# Nanobody mutations against a LytTR family regulator

The target was a LytTR family transcriptional regulator from Eubacteriales.

Target sequence: MKVDIRIDPACGEPAVTITAPALTDEIKALAARLEGGAALVGWDGARAVPLEEADILRCYGEEKGVRVQTPGGVYDLKERLYELEARLDRHAFARISHSEIVNLRKITALDLSLTGTIRITLAGGTVCYASRRYVKKIKEALGL

Starting nanobody, numbered sequentially along the chain: EVQLVESGGGLVQAGGSLRLSCVASGISIGSFSNAWYRQPPGNERDWVATILNDVALYADSVKGRFTVSRDNAKNTLYLQMNSLEPEDTATYYCWDARHKIWGQGTLVTVSS

Predicted starting complex, target first:
């Protein structure tokens, strides 16, 4: 995809024009992201469920890909964790291990007394553990 | 213009109480994690307390004596300090983790 950026001081608000030979699902998804921050899509088998970023508790890797936990259920994601880390609000979400991203706004308890880890409790009672390599980064993000 | 302004510091006798306030402007204080730090004379800045969502966390040295809270409608972070000891003498700073900004500090002096 070719990107051309033009700065025009006479422009009232920024605008995006997508020029393409056909209206594909890829182009529709891009337009949706630009209009309001595209919703993340969770998969329950073949069923697609639009997800609100604010409802996400955590994203984690498993043998068969990446999953997302919400109060409504656990869904499959098509994105990789590194793509999710770049896409999700980095002030609200933090990588806590090679295989897990948590929503910091959903934390209901933290236990800092453990050596080499942080025990994190999320809304609904899910418990996660930060790996040793991520503890300092998470503490800095939380102001600890 | 974004700033945090602490107030409520002063001179107090040991065993006394103070309530510190940190008023934010240009940002919303309740959007993420907020914390209190203190810098004793001649020492480095030490963590005191953090409030994240509805979770309050405290340094061991202040547990049971200090209470952190915030009022999102007033855009203000608070630190209630009870049973003050001379070792609590420090300049107290508020911190906003989302915007990575510090206040200018308020001095607390606890006399014996």
């Amino acid at each position: 995809m070719k990107v051309d950026i033009r700065i025009d001081p006479a422009c009232g608000e920024p605008a995006v024009t997508i020029t393409a030979p056909a209206l594909t699902d890829e182009i529709k998804a891009l337009a949706a992201r630009l209009e309001g921050g595209a919703a993340l899509v969770g998969w329950d088998g073949a069923r697609a469920v639009p997800l609100e970023e604010a409802d996400i508790l955590r994203c984690y890797g498993e043998e068969k890909g990446v999953r997302v936990q919400t109060p409504g259920g656990v869904y499959d994601l098509k994105e990789r964790l590194y793509e999710l880390e770049a896409r999700l609000d980095r002030h609200a979400f933090a990588r806590i291990s090679h295989s897990e991203i948590v929503n910091l706004r959903k934390i209901t308890a933290l236990d800092l007394s453990l050596t080499g880890t942080i025990r994190i409790t999320l809304a609904g009672g899910t418990v996660c553990y930060a790996s040793r390599r991520y503890v300092k980064k998470i503490k800095e993000a939380l102001g600890l | 213009e974004v700033q945090l302004v602490e107030s409520g510091g002063g001179l107090v006798q040991a065993g006394g109480s103070l309530r510190l306030s940190c008023v934010a402007s240009g940002i919303s204080i309740g959007s993420f994690s907020n914390a209190w730090y203190r810098q004793p004379p001649g020492n480095e800045r030490d963590w005191v307390a953090t409030i994240l969502n509805d979770v309050a966390l405290y340094a061991d040295s202040v547990k049971g004596r200090f209470t952190v809270s915030r009022d999102n409608a007033k855009n203000t972070l608070y630190l209630q300090m009870n049973s003050l000891e001379p070792e609590d003498t420090a300049t107290y700073y508020c911190w906003d983790a989302r915007h990575k900004i510090w206040g200018q500090g308020t001095l607390v002096t606890v006399s014996s």

All structures and binding effects described here were predicted by computation, and none was measured at the bench.

## 1. A97D/R98Q

In the binder's CDR3, A97 grazed target A141, L142 and G143, while R98 rested against target H91, near the like charge of target R105. Relative to the starting design, A97D/R98Q weakened the predicted association. No reliable pose emerged. A carboxylate at 97 may have been poorly suited to its largely nonpolar surroundings, though the two effects could not be separated. The starting design remained the reference.

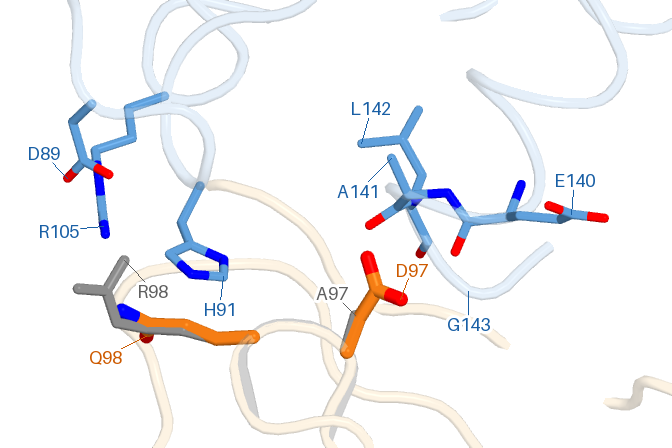
A97D/R98Q overlaid on the earlier pose near target H91, R105 and A141–G143, with old side chains gray, new ones orange and target residues blue. In every panel, a dashed line is a polar contact in that particular model; the text counts only contacts that most of the models share.

## 2. A35T/T50D

A35 in CDR1 brushed target G143. T50 in CDR2 hydrogen-bonded to that glycine's backbone and lay against target L144, the last residue of the chain. A35T/T50D produced weaker predicted binding, without a dependable pose, and was dropped. Aspartate lacks threonine's hydroxyl and methyl group, so it plausibly served neither contact well.

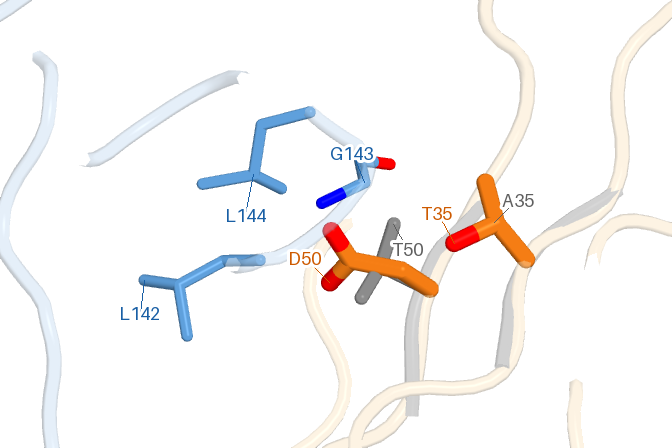
A35T/T50D overlaid on the earlier pose beside target L142, G143 and L144.

## 3. H99Y

H99 in CDR3 had no persistent contact with the target. H99Y gave a better predicted binder and became the reference. The tyrosine made no lasting contact either, but the binder's framework residue W47 gained a hydrogen bond to the backbone of target G143. Any benefit was presumably indirect, since the contacts at 99 did not explain it.

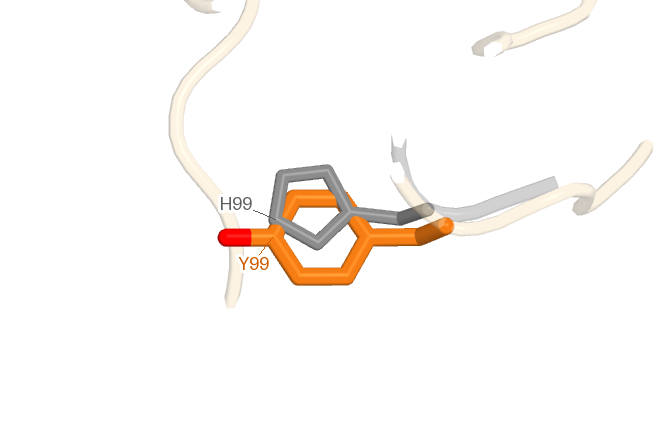
H99Y, with no target residue close enough to be drawn.

## 4. F32L/S33W

In the reference, F32 of CDR1 leaned on target L104 and L142, and S33 both touched that L142 and hydrogen-bonded to its backbone. F32L/S33W rendered the modelled binder far less sticky toward the target. It could not be placed with confidence and was discarded. I suspect that tryptophan was too bulky for a site where a small hydroxyl had reached the target's main chain.

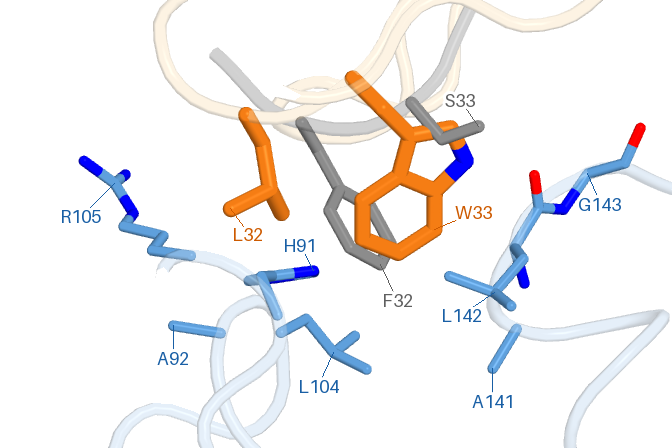
F32L/S33W near target L104, R105, A141 and L142.

## 5. F32I/A97L

This variant replaced F32, with its contacts to target L104 and L142, and A97, which just reached target A141. Compared with the reference, F32I/A97L loosened the predicted association and was not kept.

I32 lay against target H91, A92 and R105 instead of the leucines, and L97 met target A141. Binder R98 gained a salt bridge to target D89, while binder S33 lost its packing against target L142. The new contacts may not have repaid the looser hold on the leucines.

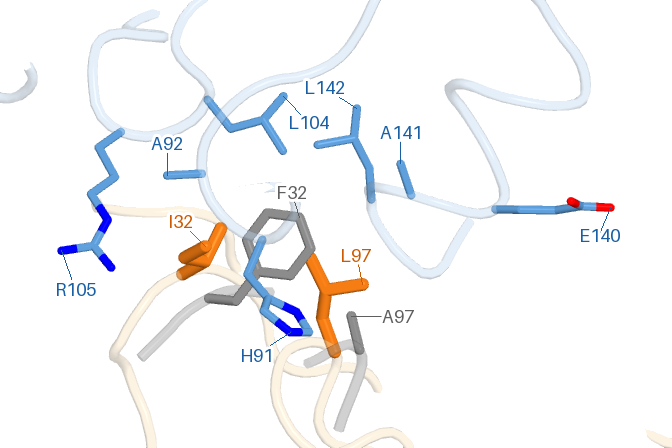
F32I/A97L among target H91, A92, L104, R105, A141 and L142.

## 6. K100R

K100 in CDR3 made no steady contact with the target. K100R left predicted binding essentially unaltered, and the reference stood. The arginine only skimmed target E140, probably too peripheral a contact to matter when the charge stayed the same.

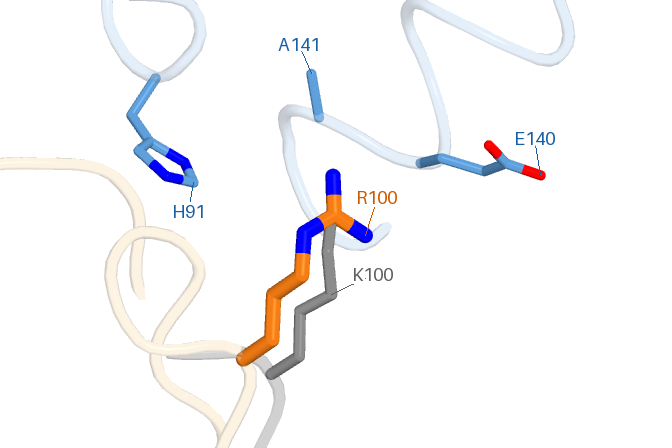
K100R near target H91, E140 and A141.

## 7. L52Y/A97H

L52 in CDR2 sat against the hydrophobic target residues I107 and L142, and A97 lay at the edge of target A141. L52Y/A97H made a far worse predicted binder, with no trustworthy pose, and was set aside. Both mutations introduced rigid rings with polar groups in place of aliphatic side chains, and either could have disturbed the fit.

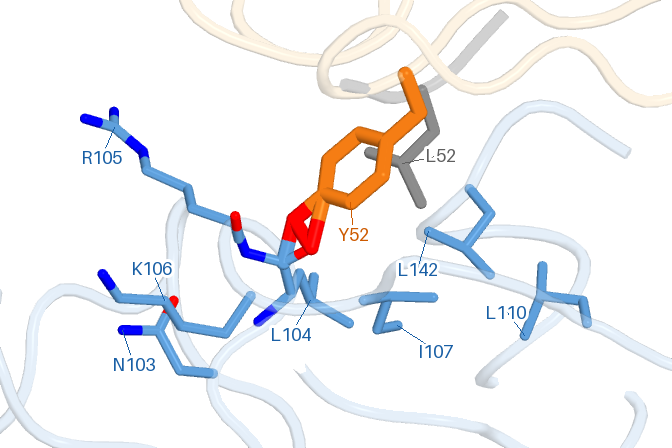
L52Y beside target L104, I107, L110 and L142.

## 8. N53E/R98F

N53 in CDR2 hydrogen-bonded to the backbone of target L104, R105 and I107 and also lay against that arginine. Binder R98 contacted target H91. With N53E/R98F, the binder was predicted to be much less sticky, and no convincing pose was found. Glutamate is longer than asparagine and cannot donate hydrogen bonds to backbone carbonyls, which may have outweighed any attraction to target R105. The phenylalanine's own effect was unresolved, and neither mutation was kept.

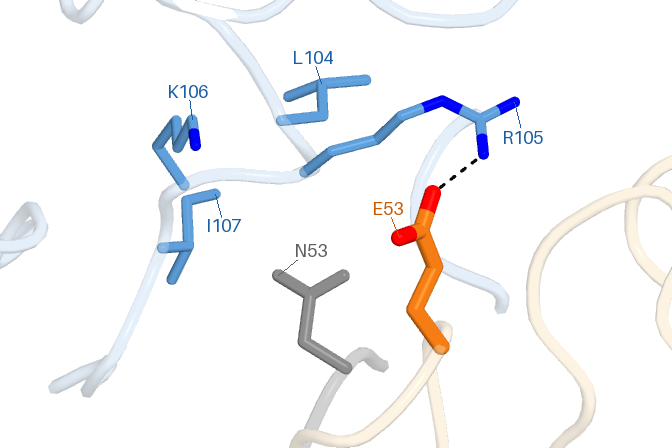
N53E beside target L104, R105, K106 and I107.

## 9. L52D/R98I

Here the binder gave up L52, which contacted target I107 and L142, and R98, which lay on target H91. Against the reference, L52D/R98I greatly weakened the predicted association and yielded no reliable pose. Pressing a carboxylate against hydrophobic side chains is usually costly, making L52D a likely contributor. The reference was unchanged.

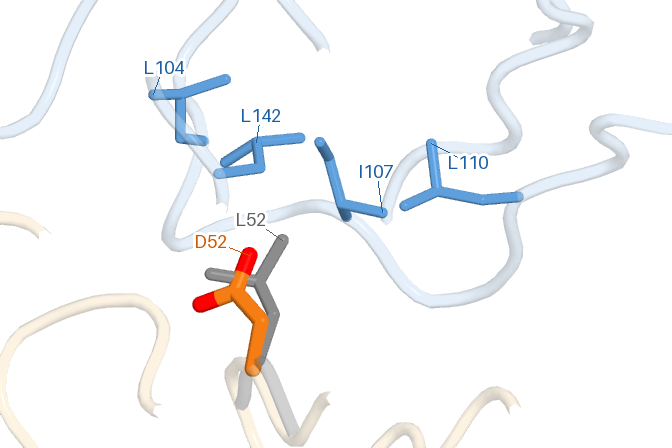
L52D overlaid on the earlier pose among target L104, I107, L110 and L142.

## 10. S31N/T50S

S31 in CDR1 used its backbone to hydrogen-bond with target R105, while T50 engaged the backbone of target G143 and the neighboring L144. S31N/T50S resulted in far weaker predicted binding, without a credible pose, and was dropped.

That was a large loss for such conservative changes. Serine keeps the hydroxyl at 50 but lacks the methyl group, which may have supported packing against target L144. Asparagine could equally have disturbed CDR1.

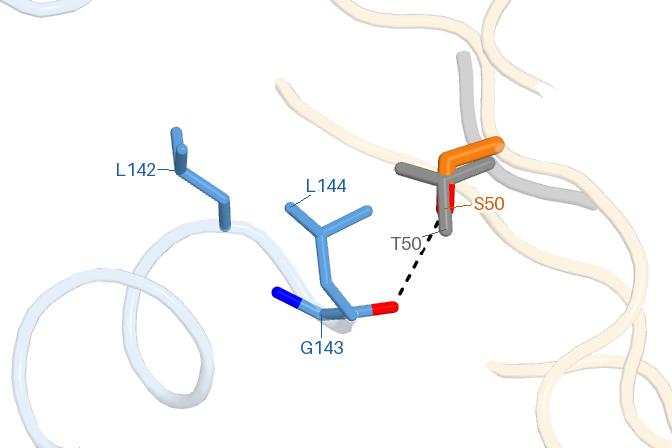
T50S beside target L142, G143 and L144.

## 11. S33L/W95M

S33 hydrogen-bonded to the backbone of target L142, and W95 in CDR3 covered target G143. S33L/W95M was a worse binder in the prediction and was not retained.

L33 still touched target L142 but could not supply the hydrogen bond, and M95 hardly reached the glycine. Binder F32 moved from target L142 toward R105, and the hydrogen bonds from binder S31 and W47 disappeared. The grip on the target's C-terminal segment seemed to have slackened, perhaps for want of the serine hydroxyl.

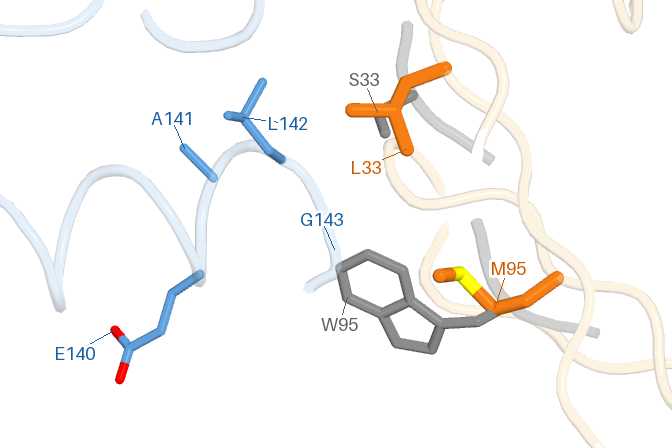
S33L/W95M beside target E140, A141, L142 and G143.

## 12. L57H/A97I

L57 in CDR2 nestled against target L110 and L144, and A97 had only glancing contact with target A141. L57H/A97I made the modelled binder far less sticky, left its pose uncertain and was discarded. A polar imidazole was probably a poor partner for those leucines. Every replacement of A97 so far had also accompanied a predicted loss, though always alongside another mutation.

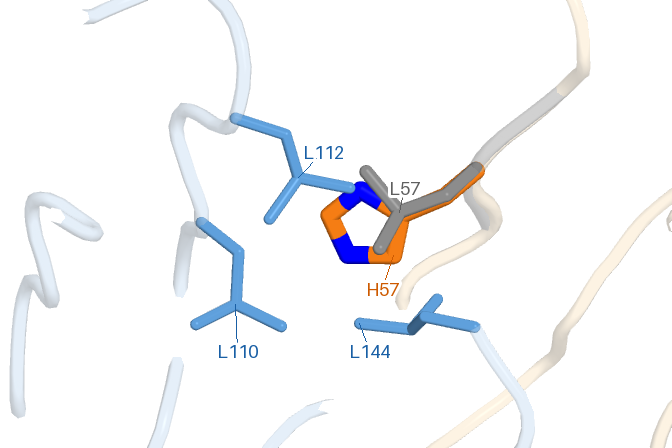
L57H overlaid on the earlier pose near target L110, L112 and L144.

## 13. F32L/V55Y

F32 contacted target L104 and L142, while V55 in CDR2 touched T108 on a target strand. Relative to the reference, F32L/V55Y strengthened the predicted association, and both mutations were carried forward alongside H99Y.

Y55 extended along target T108, A109 and L110 and hydrogen-bonded to the backbone of that leucine, while L32 kept only target L104. Binder W95 picked up target L142 as binder S33 lost its packing there, and binder R98 gained a hydrogen bond to target H91. The wider coverage of the strand was an attractive explanation, although V55Y was not tested alone. Leucine was evidently tolerable at 32, which cast further suspicion on S33W in variant 4.

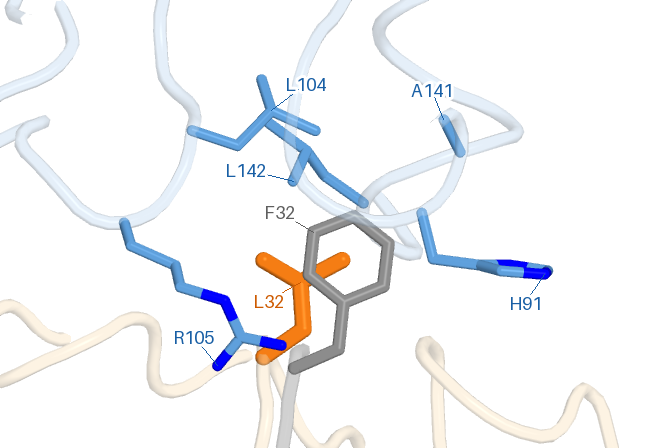
F32L near target H91, L104, R105 and L142.

## 14. L32I

L32 in the new reference rested on target L104. L32I produced about the same predicted binding and was not adopted.

I32 touched target H91 as well as L104. Binder S31 gained a hydrogen bond to target R105, binder L52 reached target L110, and binder R98 exchanged its hydrogen bond with target H91 for a salt bridge to D89. Meanwhile, binder N53 lost its bond to target L104 and its packing against R105. These gains and losses apparently balanced.

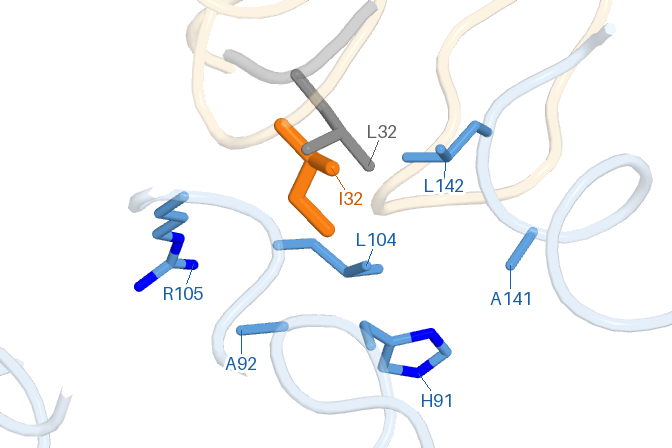
L32I among target H91, A92, L104 and R105.

## 15. L32I/R98Y

L32 lay against target L104, and R98 touched and hydrogen-bonded to target H91 while remaining close to the positive target R105. L32I/R98Y gave a better predicted binder and became the reference.

Y98 spread across target D89, H91, A92 and R105, hydrogen-bonding to the aspartate and making a backbone hydrogen bond with the histidine. I32 contacted target L104 and R105. Elsewhere, binder S31 switched from a backbone to a side-chain bond with target R105, binder L52 shifted from target L142 to T108, and binder N53 lost its bond to target L104.

Since L32I alone had been neutral, R98Y was the likely source of the gain. Tyrosine removed a charge repulsion and offered both a broad ring and a hydroxyl for target D89.

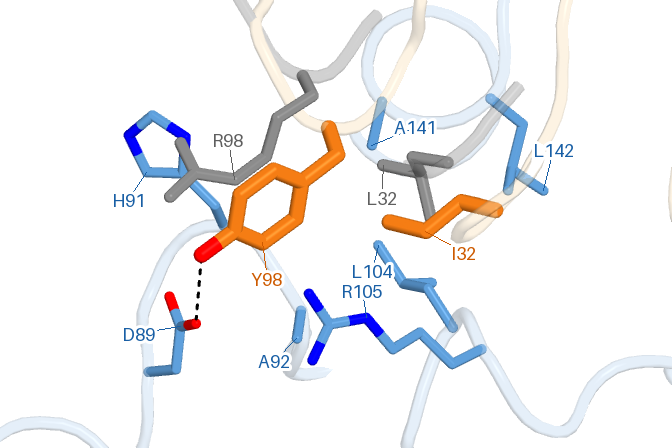
L32I/R98Y among target D89, H91, A92, L104 and R105.

## 16. Y55Q/W95V

Y55 lay along target A109 and L110, bonded to the latter's backbone, and W95 covered target L142 and G143. With Y55Q/W95V, the modelled binder was about as sticky as before, so the reference stayed.

Q55 preserved both the hydrogen bond and the contact with target L110, whereas V95 made no lasting contact. Binder L52, N53 and A97 gained contacts with target L110, T108 and L142, respectively, though N53 lost its bond to target I107. Reaching the strand's backbone may have mattered more than aromaticity at 55, and neighbors perhaps compensated for the missing tryptophan.

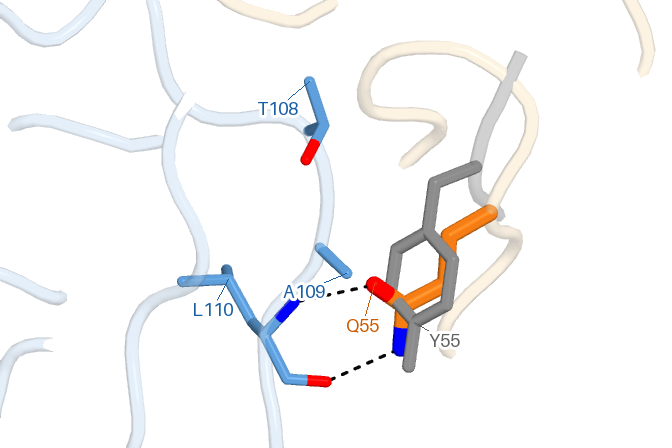
Y55Q beside target T108, A109 and L110.

## 17. L52Y/W95L

L52 now contacted target I107 and T108, and W95 lay over target L142 and G143. Relative to the reference, L52Y/W95L sharply weakened the predicted association and was dropped.

Y52 retained only target I107, and L95 scarcely met target G143. Binder I32 and A97 gained contacts with target A92 and L142, but binder W47 lost its bond to target G143, and binder Y55 and L57 lost their packing against target L110 and L112. Because W95 had been replaceable in variant 16, and L52Y had also accompanied a large loss in variant 7, I suspect that the tyrosine displaced its CDR2 neighbors.

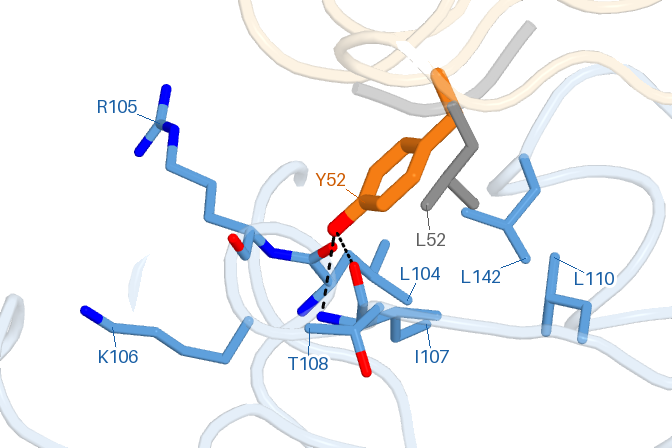
L52Y near target I107, T108, L110 and L142.

## What the target wants from a binder

The best design was variant 15, carrying F32I/V55Y/R98Y/H99Y relative to the start. It was predicted to bind far better than the starting nanobody, with a confidently modelled interface.

Final sequence: EVQLVESGGGLVQAGGSLRLSCVASGISIGSISNAWYRQPPGNERDWVATILNDYALYADSVKGRFTVSRDNAKNTLYLQMNSLEPEDTATYYCWDAYYKIWGQGTLVTVSS

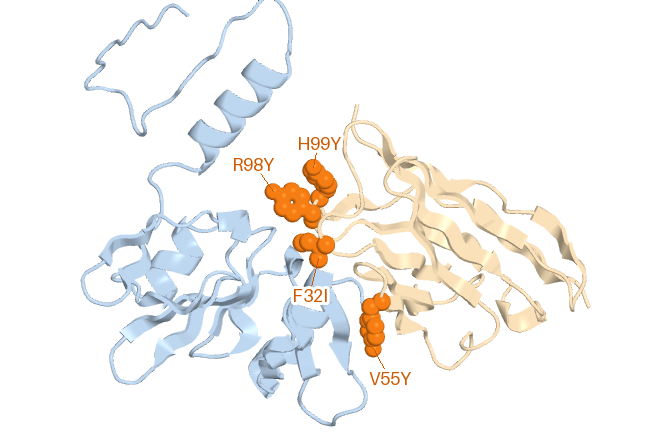
The final complex, with the target pale blue, the binder pale orange and side chains that differ from the start as orange spheres.

The predictions favored a close fit around the target's C-terminal L142, G143 and L144. Binder S33, Y37, W47 and T50 hydrogen-bonded to that backbone, with A35 and W95 packed alongside, although W95 was not indispensable.

Along target I107–L112, they favored aliphatic leucines at binder positions 52 and 57, asparagine at 53 for the backbone of target I107, and a side chain at 55 able to hydrogen-bond to the backbone of target L110, such as tyrosine or glutamine.

Around target D89, H91 and R105, they favored a neutral, hydrogen-bonding tyrosine at binder position 98 over arginine. Binder S31 bonded to target R105, and either leucine or isoleucine at 32 served against target L104. Tyrosine at 99 helped without a steady contact of its own.

The predictions argued against bulk at binder positions 33 and 97, tyrosine or aspartate at 52, histidine at 57, glutamate at 53, and replacing T50. Those warnings all came from paired mutations, so the blame attached to any one of them remains an inference.